Scientist: The target is an AlpA family transcriptional regulator from Pseudomonadota.

Target sequence: MKQAVAEELARRQERRNARPTGTAQYLGVSLATLWRWHAERPDFPRARKIGPRATVWDLNEIDAWLNAQEQ

Starting binder: SMRERIRELLIELYEAALEAERRGLGIDAFGSEILRAVRRHFGGELSVDDIDDIVAYPYPYFMALTTPGRDAEAARRAYFEALEELQ

Predicted structure:
Amino acid sequence: MKQAVAEELARRQERRNARPTGTAQYLGVSLATLWRWHAERPDFPRARKIGPRATVWDLNEIDAWLNAQEQ
Amino acid sequence: SMRERIRELLIELYEAALEAERRGLGIDAFGSEILRAVRRHFGGELSVDDIDDIVAYPYPYFMALTTPGRDAEAARRAYFEALEELQ
């Protein structure tokens, strides 16, 4: 019981990062559209570097942005 | 080497971005050019992650060139830093 709750809390705290192609797939758009939104929409989540050449988005931020677009 | 091949592709894509902007192409058309260049240089050799690492420079650079208010000089500097890292 206690261990199952702890495992669920740990999963909820895990960072949800996706690389460019994975982020585009998550949003249902092309990679070109992802980069266009990043450049053109000030409210669109910022891409982050997590290594010399590794770029990611935080999918929690993507979800928040999507919710804001719905209304 | 793999690094040199990636560097050569990125140099080609930098020039392609300038030419695409001069031609008035949109990002979808430029994106098709990026993918064709990746296939020309590497065929199917690269993972999706490797492709993502490569295209994270030409896409923002092209958008900076073609989107009012974006800092094309900052994007160019980032591009050339990536080229220098690959030497």

Colleague: The structures and binding effects are all computed, not measured, and may be mistaken.

Scientist: Can I order the binder with A56E and T67A without worrying about losing binding?

Colleague: No, predicted binding drops sharply. Binder A56, on helix 3, rests against target W35, while binder T67, in a loop, grazes target A39 and E40. The mutant has no reliable placement. A charge beside tryptophan may be unwelcome, but this step cannot separate the two mutations.

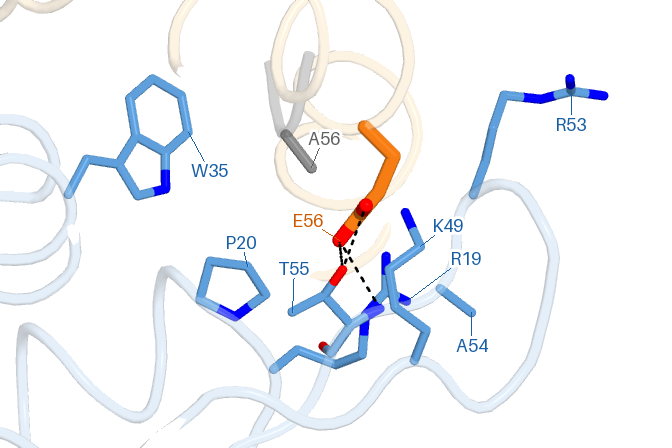
A56E near target W35 and T55, with the old side chain gray, the new one orange and target residues blue. Only one of the repeated predictions is pictured each time, with dashes for its possible hydrogen bonds; the text counts only contacts that most of the models share.

Scientist: Is I27V harmful or helpful to the complex?

Colleague: Helpful, the prediction says, so it becomes the running best. Valine on binder helix 2 touches target A32 and R36 just as isoleucine does, while binder M63 loses contact with target E40. The smaller side chain may fit more comfortably, though the contacts show no clear cause.

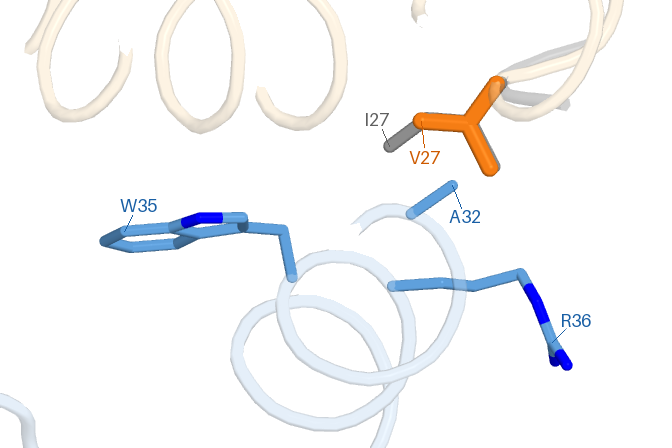
I27V beside target A32, W35 and R36.

Scientist: M63E: keep or toss, binding-wise?

Colleague: Toss; modelled binding worsens. The methionine on binder helix 3 lies against target R36 and A39. Glutamate keeps A39, hydrogen-bonds to target H38 and forms a salt bridge with target R46. Despite further new contacts, binder V27 and Y59 both lose target A32, and Y59 also loses target L31. That lost packing may outweigh the polar gains.

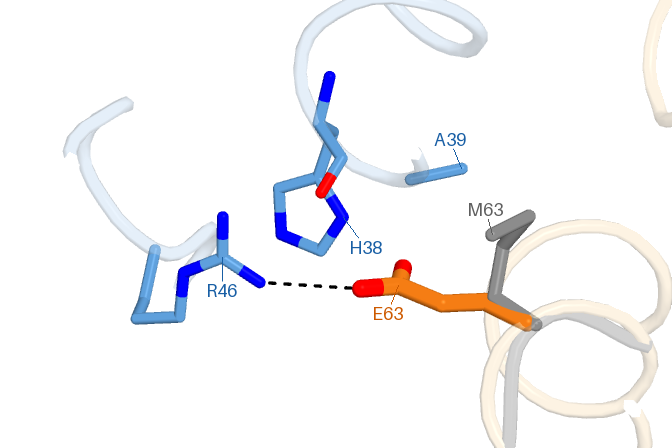
M63E with target H38, A39 and R46, the old binder overlaid on the new pose.

Scientist: Will the target be bound less tightly after E21A and V48T?

Colleague: No, more tightly by prediction, and both join I27V in the running best. Binder position 21, on helix 1, has no steady target contact either way. On helix 3, threonine keeps valine's contact with target T21, while binder D49 loses a backbone hydrogen bond to target R19. A hydroxyl may suit that polar neighbourhood, but neither mutation can be credited alone.

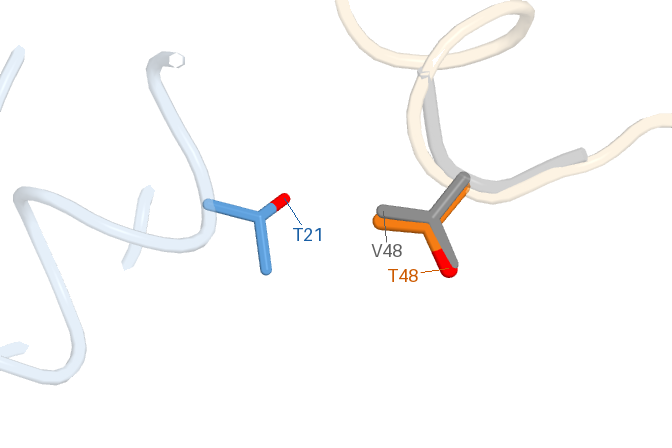
V48T beside target T21.

Scientist: Does the binder bind better with D49E and E85S?

Colleague: No, it is expected to bind worse. On binder helix 3, position 49 trades its salt bridge with target R19 for a backbone hydrogen bond. On helix 4, serine gives up the salt bridge between binder E85 and target R53. Weaker charge pairing with either arginine could be responsible.

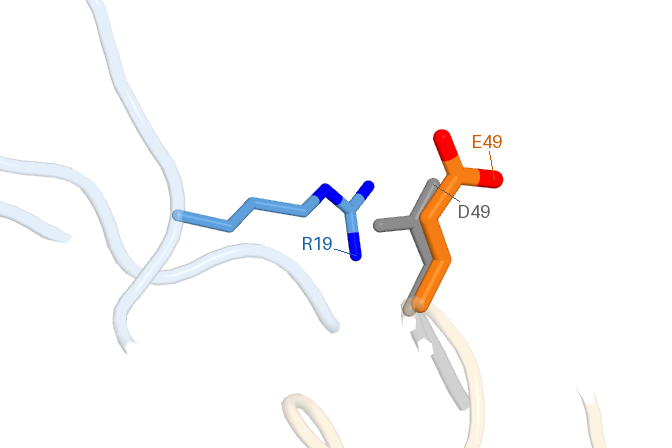
D49E beside target R19.

Scientist: Can I order M63Q with T67A and not worry about binding?

Colleague: No, computed binding falls steeply, and no dependable complex emerges. In the running best, binder M63 sits against target R36 and A39, and binder T67 against target E40. Glutamine is more polar and alanine shorter, so either could weaken this patch.

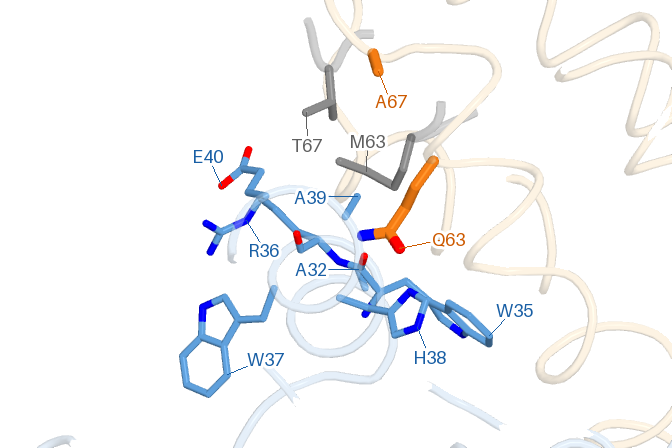
M63Q and T67A overlaid on the earlier pose, near target R36, A39 and E40.

Scientist: Are D28S and D52A together harmful or helpful?

Colleague: Very harmful in the prediction, which cannot place the binder with confidence. Binder D28, on helix 2, only brushes target S30 and A32. Binder D52, on helix 3, nestles against target P20 and T21 and hydrogen-bonds to both the backbone and side chain of T21. Alanine cannot make those bonds, so it is the likelier cause, though not isolated.

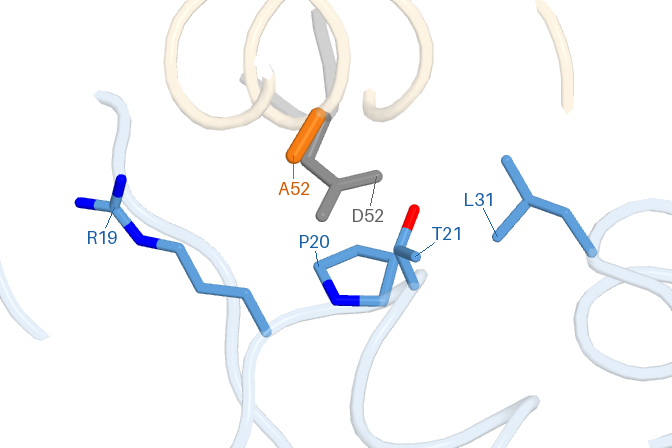
D52A overlaid on the earlier pose, near target R19, P20 and T21.

Scientist: M63W plus R70I: keep or toss?

Colleague: Toss; predicted binding is far worse, with no trustworthy arrangement. Tryptophan may be too bulky where binder M63 meets target R36 and A39. Isoleucine removes a positive charge near target R46, but also the hydrogen bond from binder loop residue R70 to the backbone of target A39. Either mutation might do the damage.

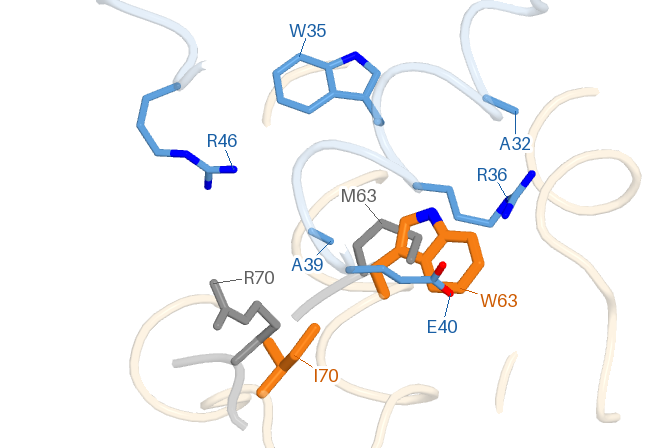
M63W and R70I near target R36, A39 and R46.

Scientist: Will the target be held less tightly after D49R?

Colleague: Yes, less tightly, as modelled. The new arginine still touches target R19, but a salt bridge becomes a meeting of two positive charges. Repulsion probably explains the drop, despite a new contact between binder M63 and target W35.

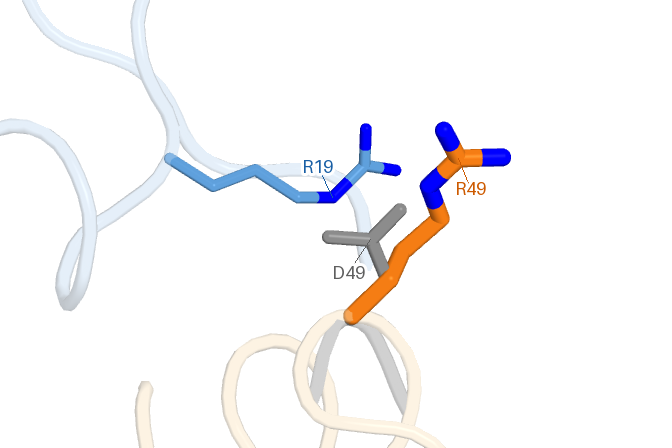
D49R beside target R19.

Scientist: Does the binder bind the target better with D28Y?

Colleague: No, the prediction is much worse. The aspartate only skims target S30 and A32, yet with tyrosine the binder finds no convincing position. Perhaps a large ring does not fit there, or the negative charge matters near target R36. Light contact does not make a position free to change.

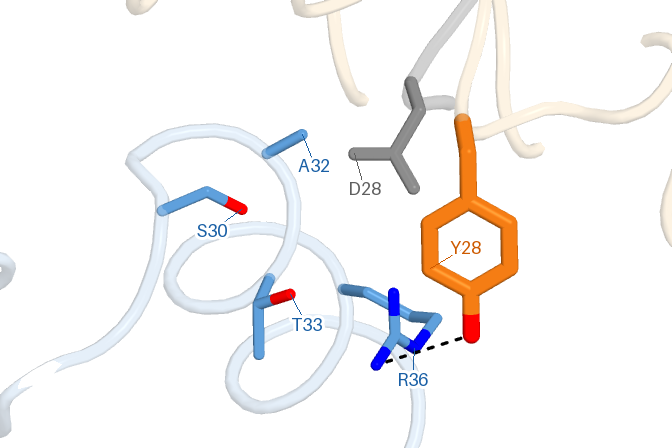
D28Y near target S30, A32, T33 and R36.

Scientist: Can I order A56F with Y59F without risking binding?

Colleague: No, a large loss is predicted. Binder F56 keeps target W35 and adds T55, and binder F59, also on helix 3, keeps tyrosine's contacts with target L31, A32 and W35. Among other shifts, binder Y57 moves its hydrogen bond from target K49 to the backbone of target P52, and binder T67 leaves target E40. Bulk at 56 may nudge the helix, but the contacts hardly explain so large a drop.

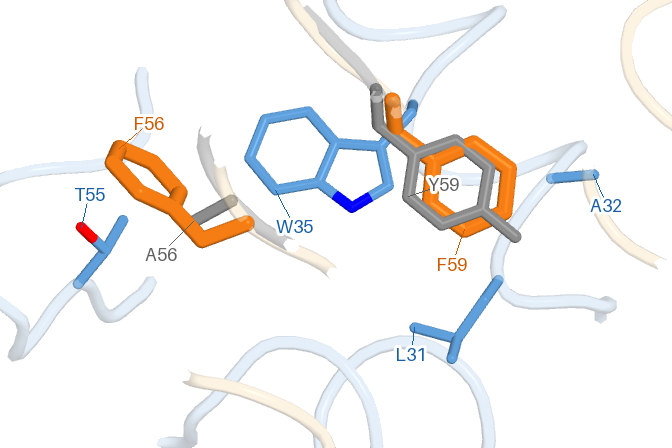
Y59F and A56F with target L31, A32, W35 and T55.

Scientist: Is D49E with Y59F harmful or helpful?

Colleague: Harmful, as computed. Binder E49 retains the salt bridge to target R19 this time, and binder F59 still lies against target L31, A32 and W35. The contacts do not reveal whether the longer acid or the missing hydroxyl is to blame.

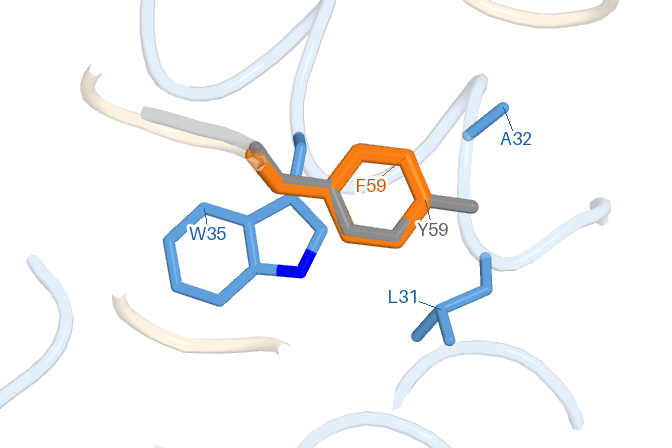
Y59F against target L31, A32 and W35.

Scientist: T48Q: keep or toss, binding-wise?

Colleague: Either. Predicted binding is about the same, so the running best retains T48. Glutamine preserves the contact with target T21 and adds a hydrogen bond to it. That bond may only repay the cost of ordering a flexible side chain and displacing water.

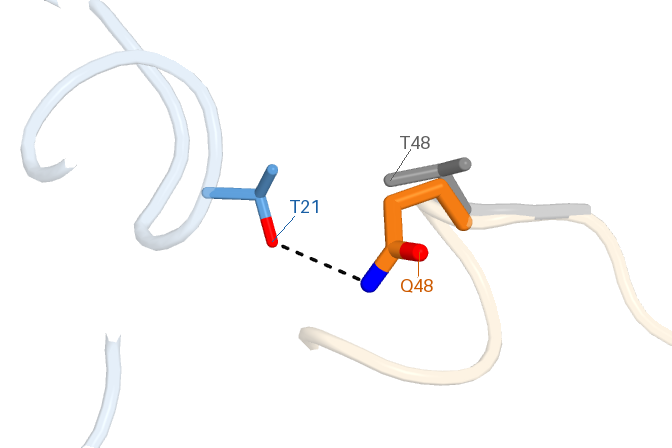
T48Q beside target T21.

Scientist: Will the target be bound less tightly after D52F and E85W?

Colleague: Yes, far less tightly by prediction, and the binder's placement becomes uncertain. Phenylalanine cannot reproduce the hydrogen bonds from binder D52 to target T21, nor tryptophan the salt bridge from binder E85 to target R53. This fits a need for aspartate at 52, although a second mutation again clouds the cause.

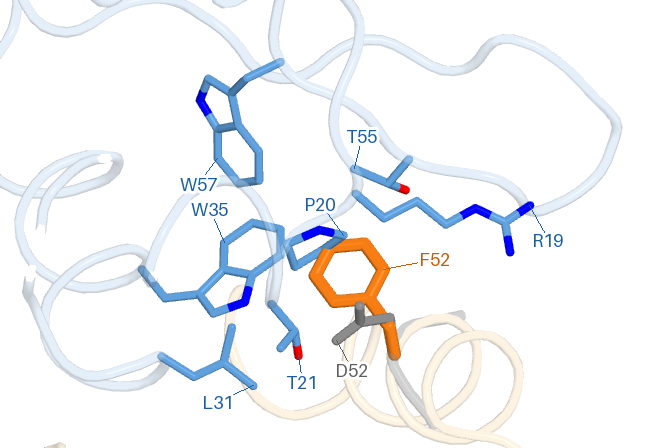
D52F overlaid on the earlier pose, near target R19, P20 and T21.

Scientist: Does the binder bind better with T67A alone?

Colleague: No, modelled binding is far worse. Threonine leans on target E40, whereas alanine has no steady target contact, and binder M63 touches E40 instead. That small change scarcely explains the loss, so threonine may also support the loop's shape. This mutation could account for both earlier steps that include it, leaving A56E and M63Q unresolved.

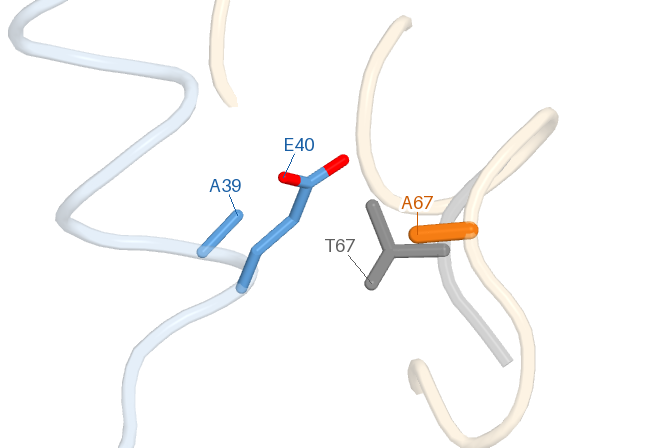
T67A near target A39 and E40.

Scientist: Can I order D28Q and D49E without worrying about losing binding?

Colleague: Yes, binding is expected to hold steady, and the running best stays as it is. Binder Q28 turns a glancing contact into a hydrogen bond with target S30, while binder E49 touches target R19 without the salt bridge. A gain and a loss may cancel, or both may be minor.

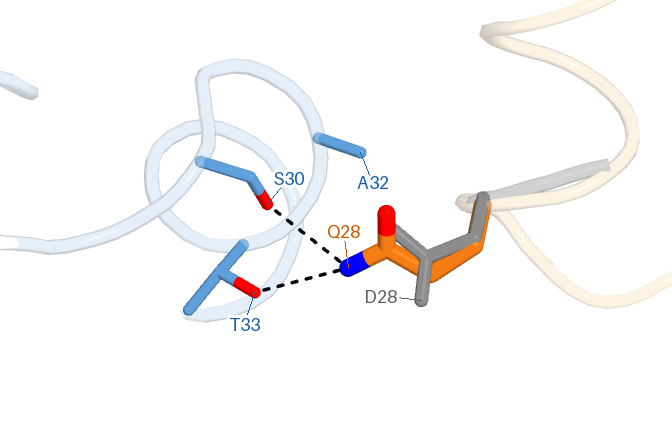
D28Q near target S30, A32 and T33.

Scientist: Is G31E harmful or helpful to the complex?

Colleague: Helpful by prediction, and it joins the running best. Glycine on binder helix 2 makes no steady target contact, but glutamate reaches target A32 and hydrogen-bonds to its backbone. Binder D28 also gains a salt bridge with target R36, and binder M63 meets target W35. An acid plausibly suits the exposed backbone NH groups at the start of this target helix, and replacing glycine may steady the binder's own helix. Binder T67 loses target E40, which suggests its value lies beyond that contact.

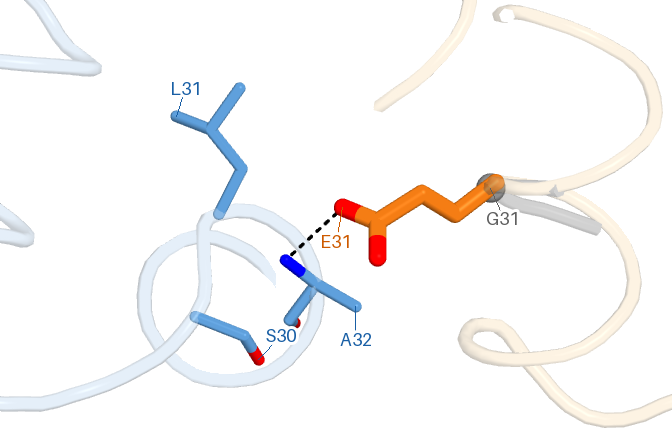
G31E beside target S30, L31 and A32.

Scientist: Which design is best overall?

Colleague: The one carrying E21A, I27V, G31E and V48T. It is predicted to bind far better than the starting binder, with a confidently modelled interface.

Final sequence: SMRERIRELLIELYEAALEAARRGLGVDAFESEILRAVRRHFGGELSTDDIDDIVAYPYPYFMALTTPGRDAEAARRAYFEALEELQ

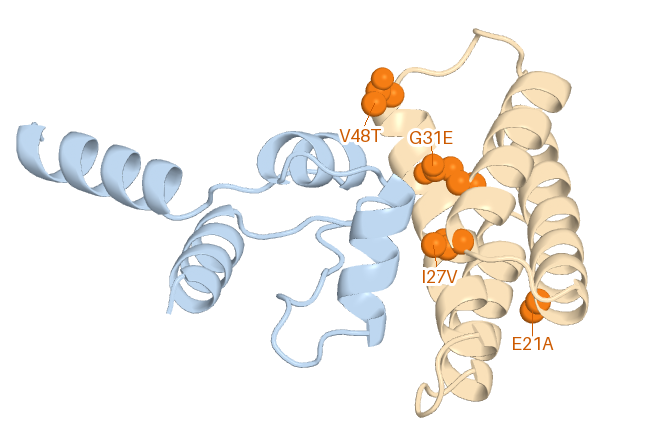
The whole final complex, with the target pale blue, the binder pale orange and side chains that differ from the start as orange spheres.

Scientist: So what does this target want from a binder?

Colleague: The predictions favor nonpolar packing around target W35, flanked by acids. Binder helix 3 supplies A56, Y59, P60 and M63 for that packing. Keep 56 small, 59 a tyrosine and 63 flexible and nonpolar, bearing in mind that most of this evidence comes from paired mutations. On the same helix, D49 and D53 pair with target R19, D52 hydrogen-bonds to target T21, and Y57 to target K49. Binder position 48 accepts threonine or glutamine.

On binder helix 2, they favor a compact valine at 27, glutamate at 31 to reach the backbone of target A32, and aspartate at 28 to pair with target R36. In the binder's loop, retain T67, along with R70 for its bond to the backbone of target A39.

They argue against a positive charge at binder position 49, an acid at 63, tyrosine at 28, alanine at 67 and probably nonpolar replacements for D52. Extra contacts alone do not ensure better predicted binding, especially when existing packing is lost in exchange.